Researcher: The site's most distinctive residue is the serine of an Asp-Ser-Ile motif, the position where carrier domains typically receive their phosphopantetheine arm. The target is a carrier domain-containing protein from Pirellulaceae, and the binder is a nanobody.

Target sequence: MNSSEKITEIFAAVFQDLNDERPEEQQLEFDASTPLVGSRSSLDSIEMVTLLVNLETSLSESFGRPIRLSDEKAMSETRSPFKNIATLVAFATKVVETSNDD

Starting nanobody: QVQLVESGGGLVQAGGSLRLSCAASGRTDDIIAMGWFRQAPGKERESVAAIRVSDGSTHYADSVKGRFTISRDNSKNTVYLQMNSLKPEDTAVYYCAALALEDEDNYWFILYWGQGTQVTVSS

The two are predicted to dock like this:
């Protein structure tokens, strides 16, 4: 399984956990265009912090090393990484693959 | 650049209380949420409580509802976790976290962590 597929599976599981705490009428669709921020997003700031922590934790466990998505050092290299699910998966894949300490 | 400093941890008997503090300094204007997470030996880091800066809304993990209270002092950029009715299962390193939105147009979030403070609840 390549890194992008593995990361997508991790993200899907974390999003399902979020949906488990939401009413049926407020479920998020896990698809590439689902927005994470901005006026079209249904995530509030508490949900965002919890999401980021859970993603980083699950990624770090799966890849066996610390994986950070929300580090100041990474900010200058990627444009709009948190825009939607697709951009965040792509960003996470880049972070994992540019870490050569597997 | 935000620095978070936790304090207030320690050793306490079951049924006791502790109050944790987390002071944020540096570029704190962009912080949109703060919270407490904890990690017990051999377990994953888990959410405990969080507070939204804009309106003070709070969220609690089910395991701490009714026992823990998160609050924020707007004038000092400090959050507190009042922990009552402590149980041995609450033993963990408690971490303060702050979420900053650096550039809303580029949707860049930065998650800052404190170094953690140990809470040990003896039976």
């Amino acid at each position: 399984m390549n890194s992008s597929e593995k990361i997508t599976e991790i993200f899907a599981a974390v999003f399902q956990d979020l949906n488990d705490e939401r009413p049926e009428e407020q479920q998020l669709e896990f698809d590439a265009s689902t927005p994470l921020v901005g006026s079209r997003s249904s995530l509030d700031s508490i949900e965002m912090v919890t999401l980021l922590v859970n993603l980083e934790t699950s990624l770090s466990e799966s890849f066996g090393r610390p994986i950070r998505l929300s580090d100041e050092k990474a900010m200058s290299e990627t444009r709009s990484p948190f825009k939607n699910i697709a951009t965040l998966v792509a960003f996470a894949t880049k972070v994992v693959e540019t870490s050569n300490d597997d | 650049q935000v620095q978070l400093v936790e304090s207030g941890g320690g050793l306490v008997q079951a049924g006791g209380s502790l109050r944790l503090s987390c002071a944020a300094s540096g570029r704190t204007d962009d912080i949109i949420a703060m919270g407490w997470f904890r990690q017990a030996p051999g377990k994953e880091r888990e959410s405990v409580a969080a507070i939204r800066v804009s309106d003070g809304s709070t969220h609690y993990a089910d395991s701490v509802k009714g026992r823990f209270t998160i609050s924020r002092d707007n004038s000092k950029n400090t959050v507190y976790l009042q922990m009552n009715s402590l149980k041995p299962e609450d033993t963990a390193v408690y971490y303060c976290a702050a979420l900053a939105l650096e550039d809303e147009d580029n949707y860049w979030f930065i998650l800052y962590w404190g170094q953690g403070t140990q809470v040990t609840v003896s039976s």

Modeller: That serine is the target's Ser45, numbering sequentially along each chain rather than by an antibody scheme. All structures and outcomes here are computed, with each effect inferred by comparing predicted interfaces, and nothing is measured. The best design so far serves as the baseline.

Researcher: The first design combines Ile32Val in CDR1 with Leu99Lys in CDR3. Ile32 touches the target's Ser45 and hydrogen-bonds to it through the backbone, while Leu99 lies against Met48 and Val49. Would one anticipate weaker binding?

Modeller: Yes, weaker binding is anticipated. Val32 loses steady contact, and Lys99 trades its hydrophobic partners for a hydrogen bond to Ser45. Either loss could be responsible.

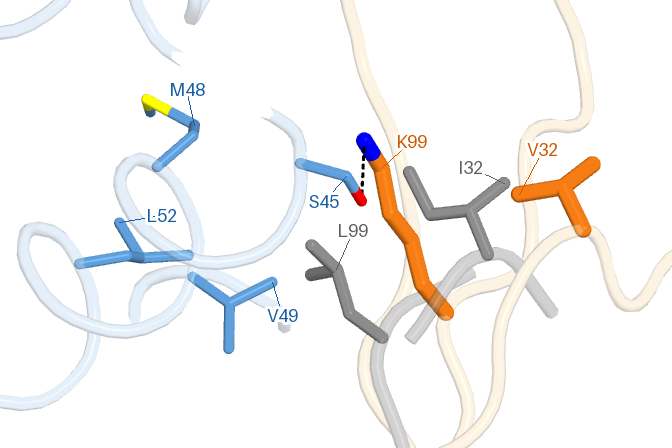
Leu99Lys and Ile32Val beside target Ser45, Met48, Val49 and Leu52, with old side chains gray, new ones orange and the target's residues blue. Throughout, dashed lines are the polar contacts of just the one model drawn; the text counts only contacts that most of the models share.

Researcher: In CDR3, Phe109 rests on the target's Val37, Met48 and Phe82, and Ile110 on Glu72 and Met75. With Phe109Leu and Ile110Arg, would you call the result a stronger or weaker binder?

Modeller: Stronger, by prediction, and this becomes the baseline. Leu109 keeps the same hydrophobic partners, while Arg110 touches Asp71 and forms a salt bridge with Glu72. A positive charge plausibly suits that acidic stretch, though the two effects cannot be separated.

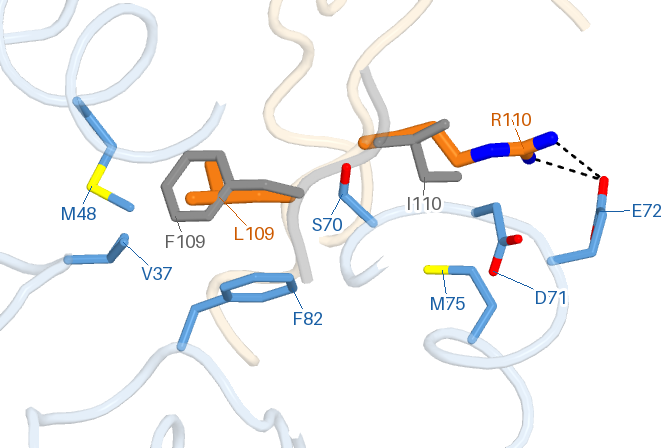
Phe109Leu and Ile110Arg with target Val37, Met48, Asp71, Glu72, Met75 and Phe82.

Researcher: Tyr107 in CDR3 touches the target's Val37 and Gly38, with a backbone hydrogen bond to Ser80. Does Tyr107Arg disrupt association?

Modeller: No, predicted association is about the same, so tyrosine stays. Arg107 lies along Val37 and Lys83 and hydrogen-bonds to the Val37 backbone, perhaps offsetting the lost Ser80 bond.

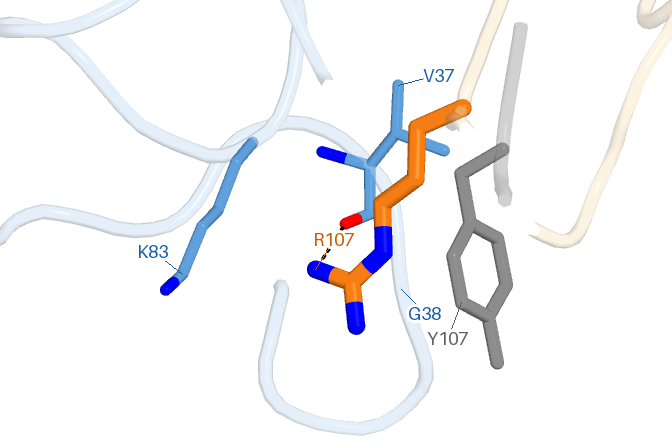
Tyr107Arg with target Val37, Gly38 and Lys83.

Researcher: Ala50 in CDR2 meets the target's Ile46, and Leu111 in CDR3 covers Leu52 and Val53. Is binding lower or higher after Ala50Val and Leu111Pro?

Modeller: Much lower, in the prediction. Val50 additionally reaches Val49, but Pro111 leaves the hydrophobic helix face and touches Ser70. That lost packing is a likely cost, although valine may also crowd its spot.

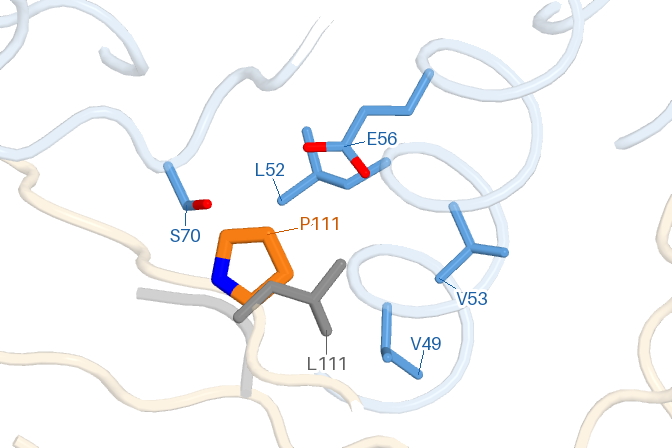
Leu111Pro with target Val49, Leu52, Val53, Glu56 and Ser70.

Researcher: Ile32 sits on the target's Ser45, and Glu102 in CDR3 only grazes Met75. Would one expect Ile32Tyr with Glu102Gly to bind less well?

Modeller: Yes, far weaker binding is expected. Tyr32 touches Ser45 without the backbone hydrogen bond, and Gly102 has no lasting contact. The ring may fit poorly, or glycine may loosen the loop.

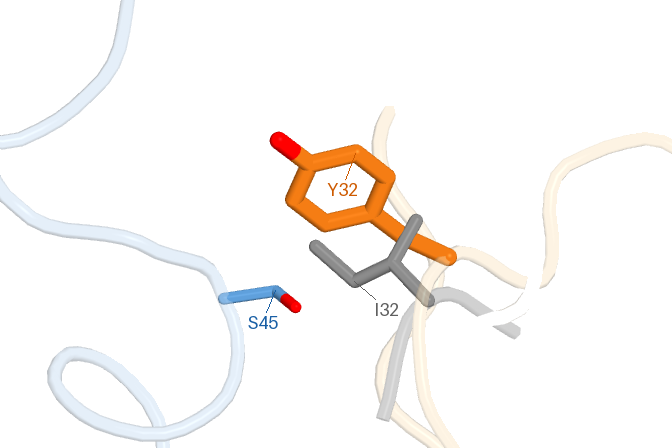
Ile32Tyr with target Ser45.

Researcher: In CDR3, Leu101 brushes the target's Val37, while Leu109 nestles among Val37, Met48 and Phe82. Do Leu101Phe and Leu109His make a stronger or weaker binder?

Modeller: A much weaker one, as modelled. Phe101 finds no steady partner and His109 loses Met48. A polar ring probably suits this greasy patch poorly, though Phe101 may share the blame.

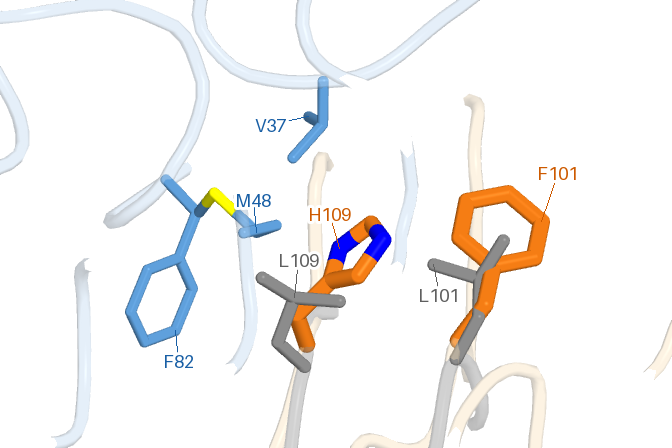
Leu109His and Leu101Phe with target Val37, Met48 and Phe82.

Researcher: Does Ile32Leu alone, at the contact with the target's Ser45, disrupt association?

Modeller: Yes, predicted association suffers. Leu32 keeps both the packing and the backbone hydrogen bond, so the contacts don't explain it.

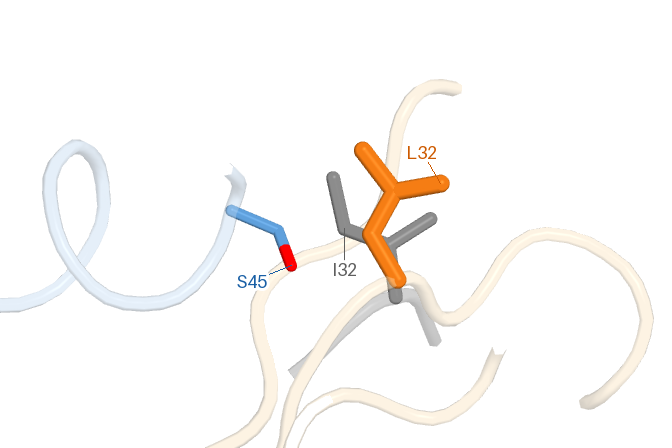
Ile32Leu with target Ser45.

Researcher: Tyr107 still touches the target's Val37 and Gly38 and bonds to Ser80. Is binding lower or higher after Tyr107Met?

Modeller: Higher, by prediction, and Met107 joins the baseline. It keeps the backbone bond to Ser80 and lies against Val37 and Lys83. A flexible, uncharged chain may fit there better than a ring, without arginine's like charge beside the lysine.

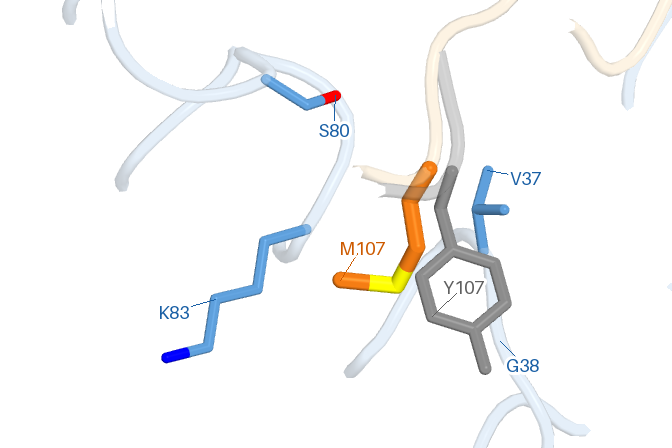
Tyr107Met with target Val37, Gly38, Ser80 and Lys83.

Researcher: Ala50 touches the target's Ile46. Leu111 rests on Val53 and pairs backbone to backbone with Ser70. Would one anticipate weaker binding with Ala50Met and Leu111Tyr?

Modeller: Yes, far weaker binding is anticipated. Met50 adds Val49, while Tyr111 leaves Val53 for Leu52, Glu56, Leu69 and Ser70, hydrogen-bonding to Glu56. Despite the wider contact, either larger side chain may disturb the fit.

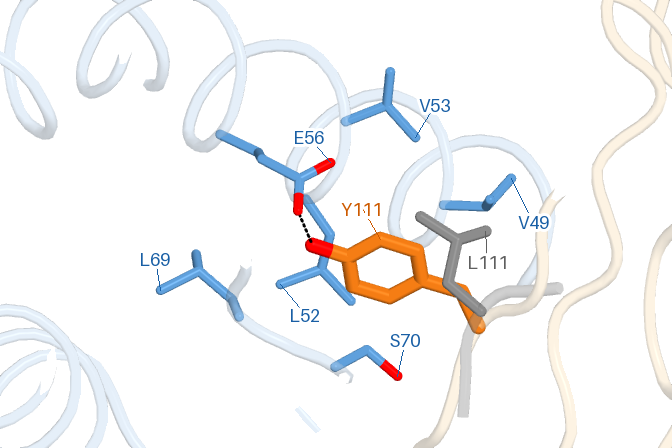
Leu111Tyr with target Val49, Leu52, Val53, Glu56, Leu69 and Ser70.

Researcher: Suppose Leu111Tyr, replacing that same Val53 contact, comes with Ile51Val, at a CDR2 position that hardly reaches the target's Ile46. Stronger or weaker?

Modeller: Much weaker, the prediction says. Val51 remains peripheral, and Tyr111 shifts as before. As the substitution common to both designs, tyrosine is the likelier cause, though it never appears alone.

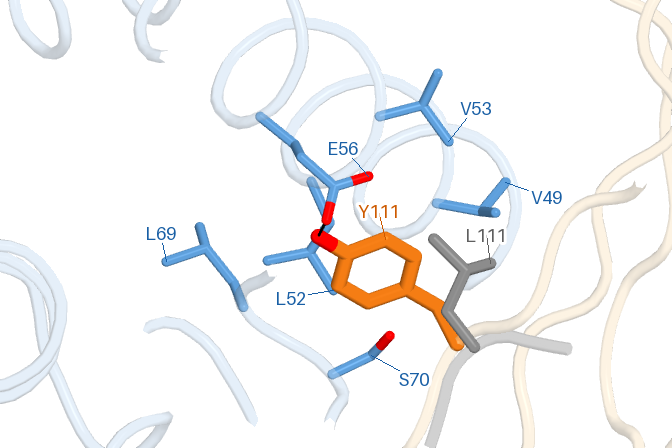
Leu111Tyr with target Leu52, Val53, Glu56, Leu69 and Ser70.

Researcher: Met107 contacts the target's Val37, Lys83 and Ser80, and Trp108 spreads across Ala74, Met75 and the stretch from Glu77 to Pro81. Do Met107Pro and Trp108Leu disrupt association?

Modeller: Yes, association is predicted to weaken. Pro107 keeps only Val37 and loses the backbone bond to Ser80, and Leu108 keeps only Pro81. Either could loosen this part of CDR3.

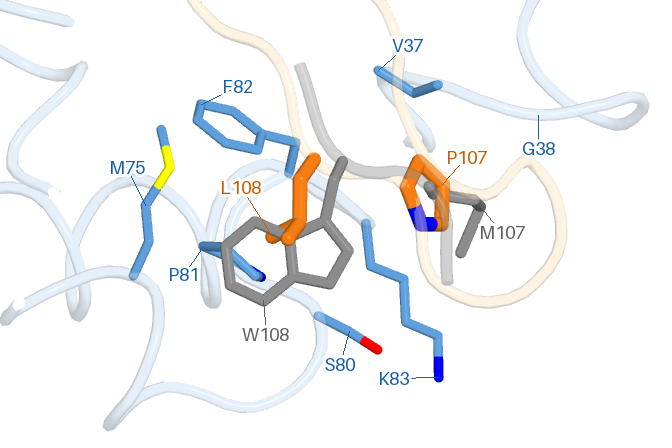
Trp108Leu and Met107Pro with target Val37, Met75, Ser80, Pro81 and Lys83.

Researcher: Leu99 covers the target's Met48 and Val49, and Leu109 meets Val37, Met48 and Phe82. Is binding lower or higher after Leu99Glu and Leu109Val?

Modeller: Far lower, as computed. Glu99 keeps the same neighbours, which puts a charge against hydrophobic side chains, probably at a cost in lost hydration. The shorter Val109 exchanges Met48 for Leu52 and may contribute.

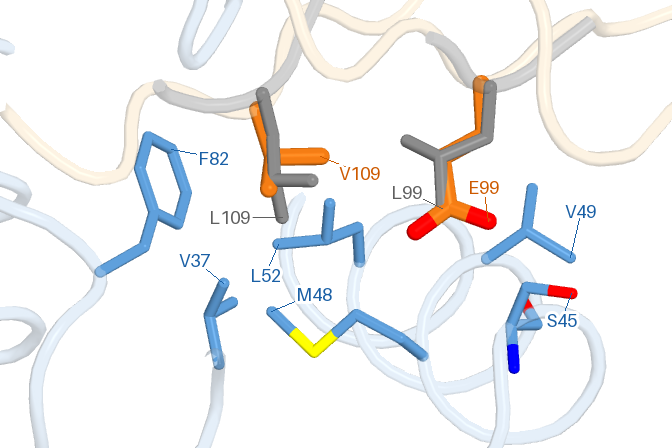
Leu109Val and Leu99Glu with target Val37, Met48, Val49, Leu52 and Phe82.

Researcher: In CDR2, Arg52 forms a salt bridge with the target's Asp44, His59 hydrogen-bonds to Glu21, and both touch Ile46. Would one expect Arg52Leu with His59Asp to bind less well?

Modeller: Yes, much weaker binding is expected. Both new residues still touch Ile46, but the salt bridge and hydrogen bond vanish. Removing a positive charge and adding a negative one probably clashes with this acidic edge.

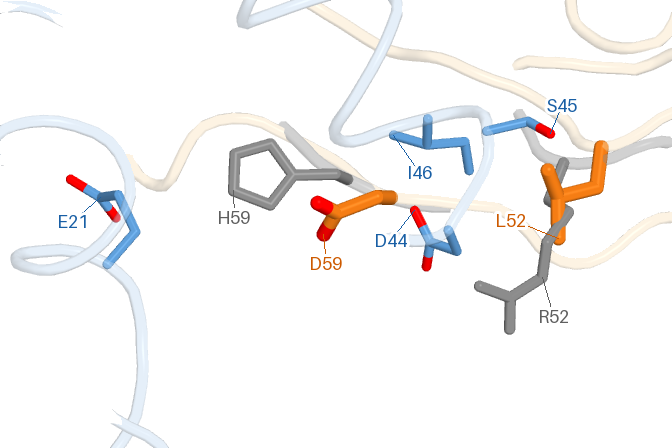
Arg52Leu and His59Asp with target Glu21, Asp44, Ser45 and Ile46.

Researcher: Ser57 in CDR2 scarcely meets the target's Ile46, while Trp108 has its broad footprint from Ala74 to Pro81. Do Ser57Gly and Trp108Ile give a stronger or weaker binder?

Modeller: Stronger, by prediction, and both enter the baseline. Gly57 stays marginal, and Ile108 touches just Met75 and Pro81. Elsewhere, the binder's Ala33 gains Val49 and its framework Trp113 hydrogen-bonds to Glu56. The nanobody may settle differently, but neither substitution can be credited alone.

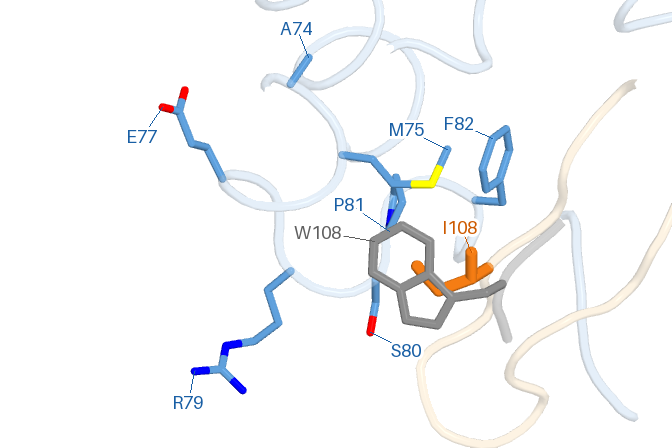
Trp108Ile with target Ala74, Met75, Glu77, Arg79, Ser80 and Pro81.

Researcher: Arg110 makes its salt bridge with the target's Glu72. Does Arg110Lys disrupt association?

Modeller: No, predicted association is essentially unaffected, and arginine stays. Lys110 keeps the salt bridge and touches Met75, suggesting that either positive side chain serves.

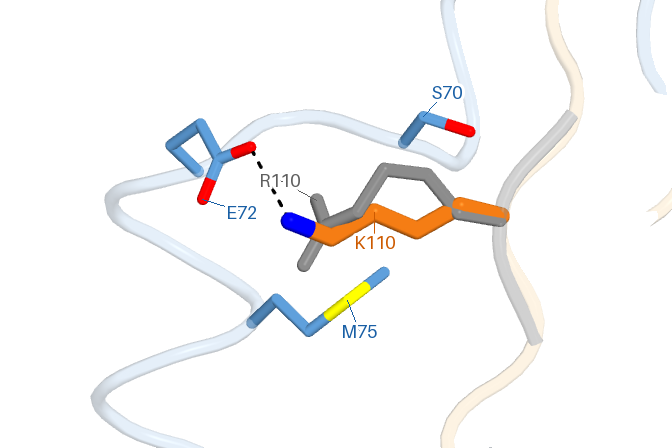
Arg110Lys with target Ser70, Glu72 and Met75.

Researcher: Ala33 in CDR1 touches the target's Ser45 and Val49. Is binding lower or higher after Ala33Tyr?

Modeller: Neither; it is modelled as about the same, so alanine remains. Tyr33 keeps both partners and adds Ile46. There seems to be room for a ring, but no net benefit.

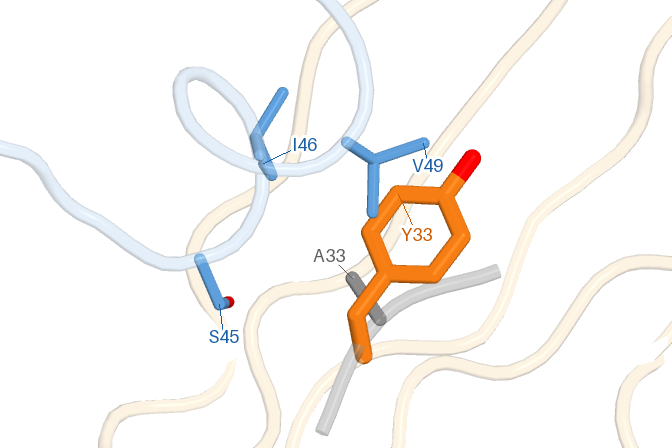
Ala33Tyr with target Ser45, Ile46 and Val49.

Researcher: Met107 now lies against the target's Val37 and Lys83. Would one anticipate weaker binding from Met107Pro alone?

Modeller: Yes, weaker binding is anticipated. Pro107 loses Lys83, and the neighbouring Asn106 no longer makes its backbone bond to the target's Ser80, though it still hydrogen-bonds there. Proline is probably too short or rigid, and could account for the earlier decline alongside Trp108Leu.

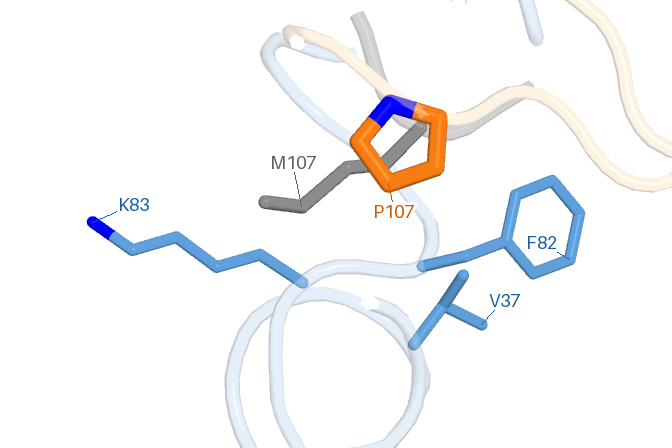
Met107Pro with target Val37, Phe82 and Lys83.

Researcher: Ala50 rests on the target's Ile46, and Arg110 pairs with Glu72. With Ala50Gly and Arg110His, is the binder stronger or weaker?

Modeller: Far weaker, in the prediction. Gly50 hardly reaches Ile46. His110 touches Ser70 and Met75 but offers Glu72 a hydrogen bond in place of the salt bridge. Both the missing methyl and the lost charge may matter.

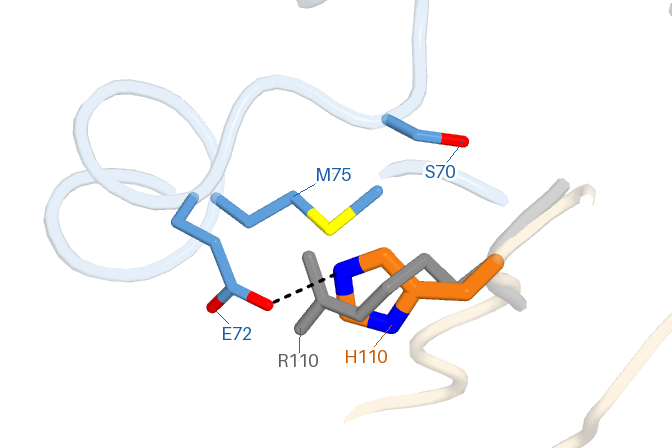
Arg110His with target Ser70, Glu72 and Met75.

Researcher: Arg52 pairs with the target's Asp44 and touches Ile46, and Asn106 in CDR3 has its backbone bond to Ser80. Do Arg52Phe and Asn106Ile disrupt association?

Modeller: Yes, severely by prediction, and the modelled complex is too uncertain for new contacts to be read. Phenylalanine cannot form the salt bridge, which is a possible cause, but Ile106 may also disturb its loop.

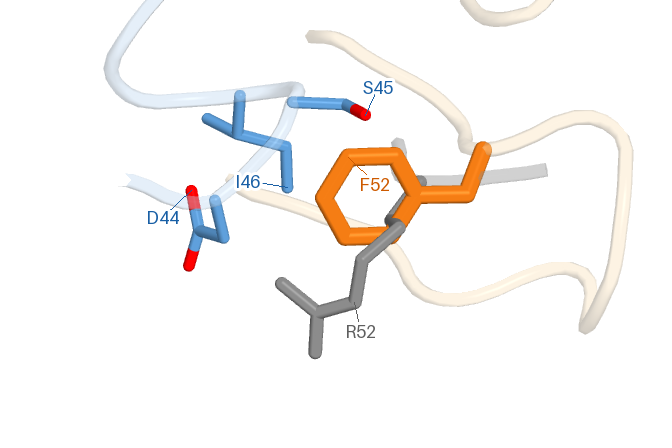
Arg52Phe with target Asp44, Ser45 and Ile46.

Researcher: Which design is best overall?

Modeller: The one carrying Ser57Gly, Tyr107Met, Trp108Ile, Phe109Leu and Ile110Arg. It is predicted to bind far better than the start, with a confidently modelled interface.

Final sequence: QVQLVESGGGLVQAGGSLRLSCAASGRTDDIIAMGWFRQAPGKERESVAAIRVSDGGTHYADSVKGRFTISRDNSKNTVYLQMNSLKPEDTAVYYCAALALEDEDNMILRLYWGQGTQVTVSS

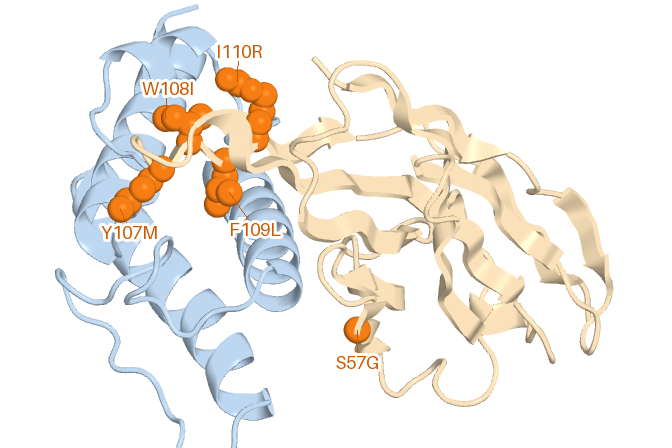
The whole final complex, with the target pale blue, the binder pale orange and side chains that differ from the start as orange spheres.

Researcher: What does this target want from a binder?

Modeller: The predictions favor a hydrophobic CDR3 core flanked by positive charges. That means leucines at binder positions 99, 109 and 111, covering the target's Val37, Met48, Val49, Leu52, Val53 and Phe82, with Met107 against Val37 and Lys83 and Ile108 on Met75 and Pro81. Position 110 takes arginine or lysine for the target's Glu72, while the binder's Arg52 and His59 answer Asp44 and Glu21. Around the target's Ser45 and Ile46, they favor keeping Ile32 and Ala50, whereas position 33 takes alanine or tyrosine.

They disfavor proline at 107 and even leucine at 32. Less certainly, since these substitutions come in pairs, they argue against charge at 99, histidine or valine at 109, tyrosine or proline at 111, and losing the salt bridges at 52 and 110. A larger footprint alone does not bring better predicted binding.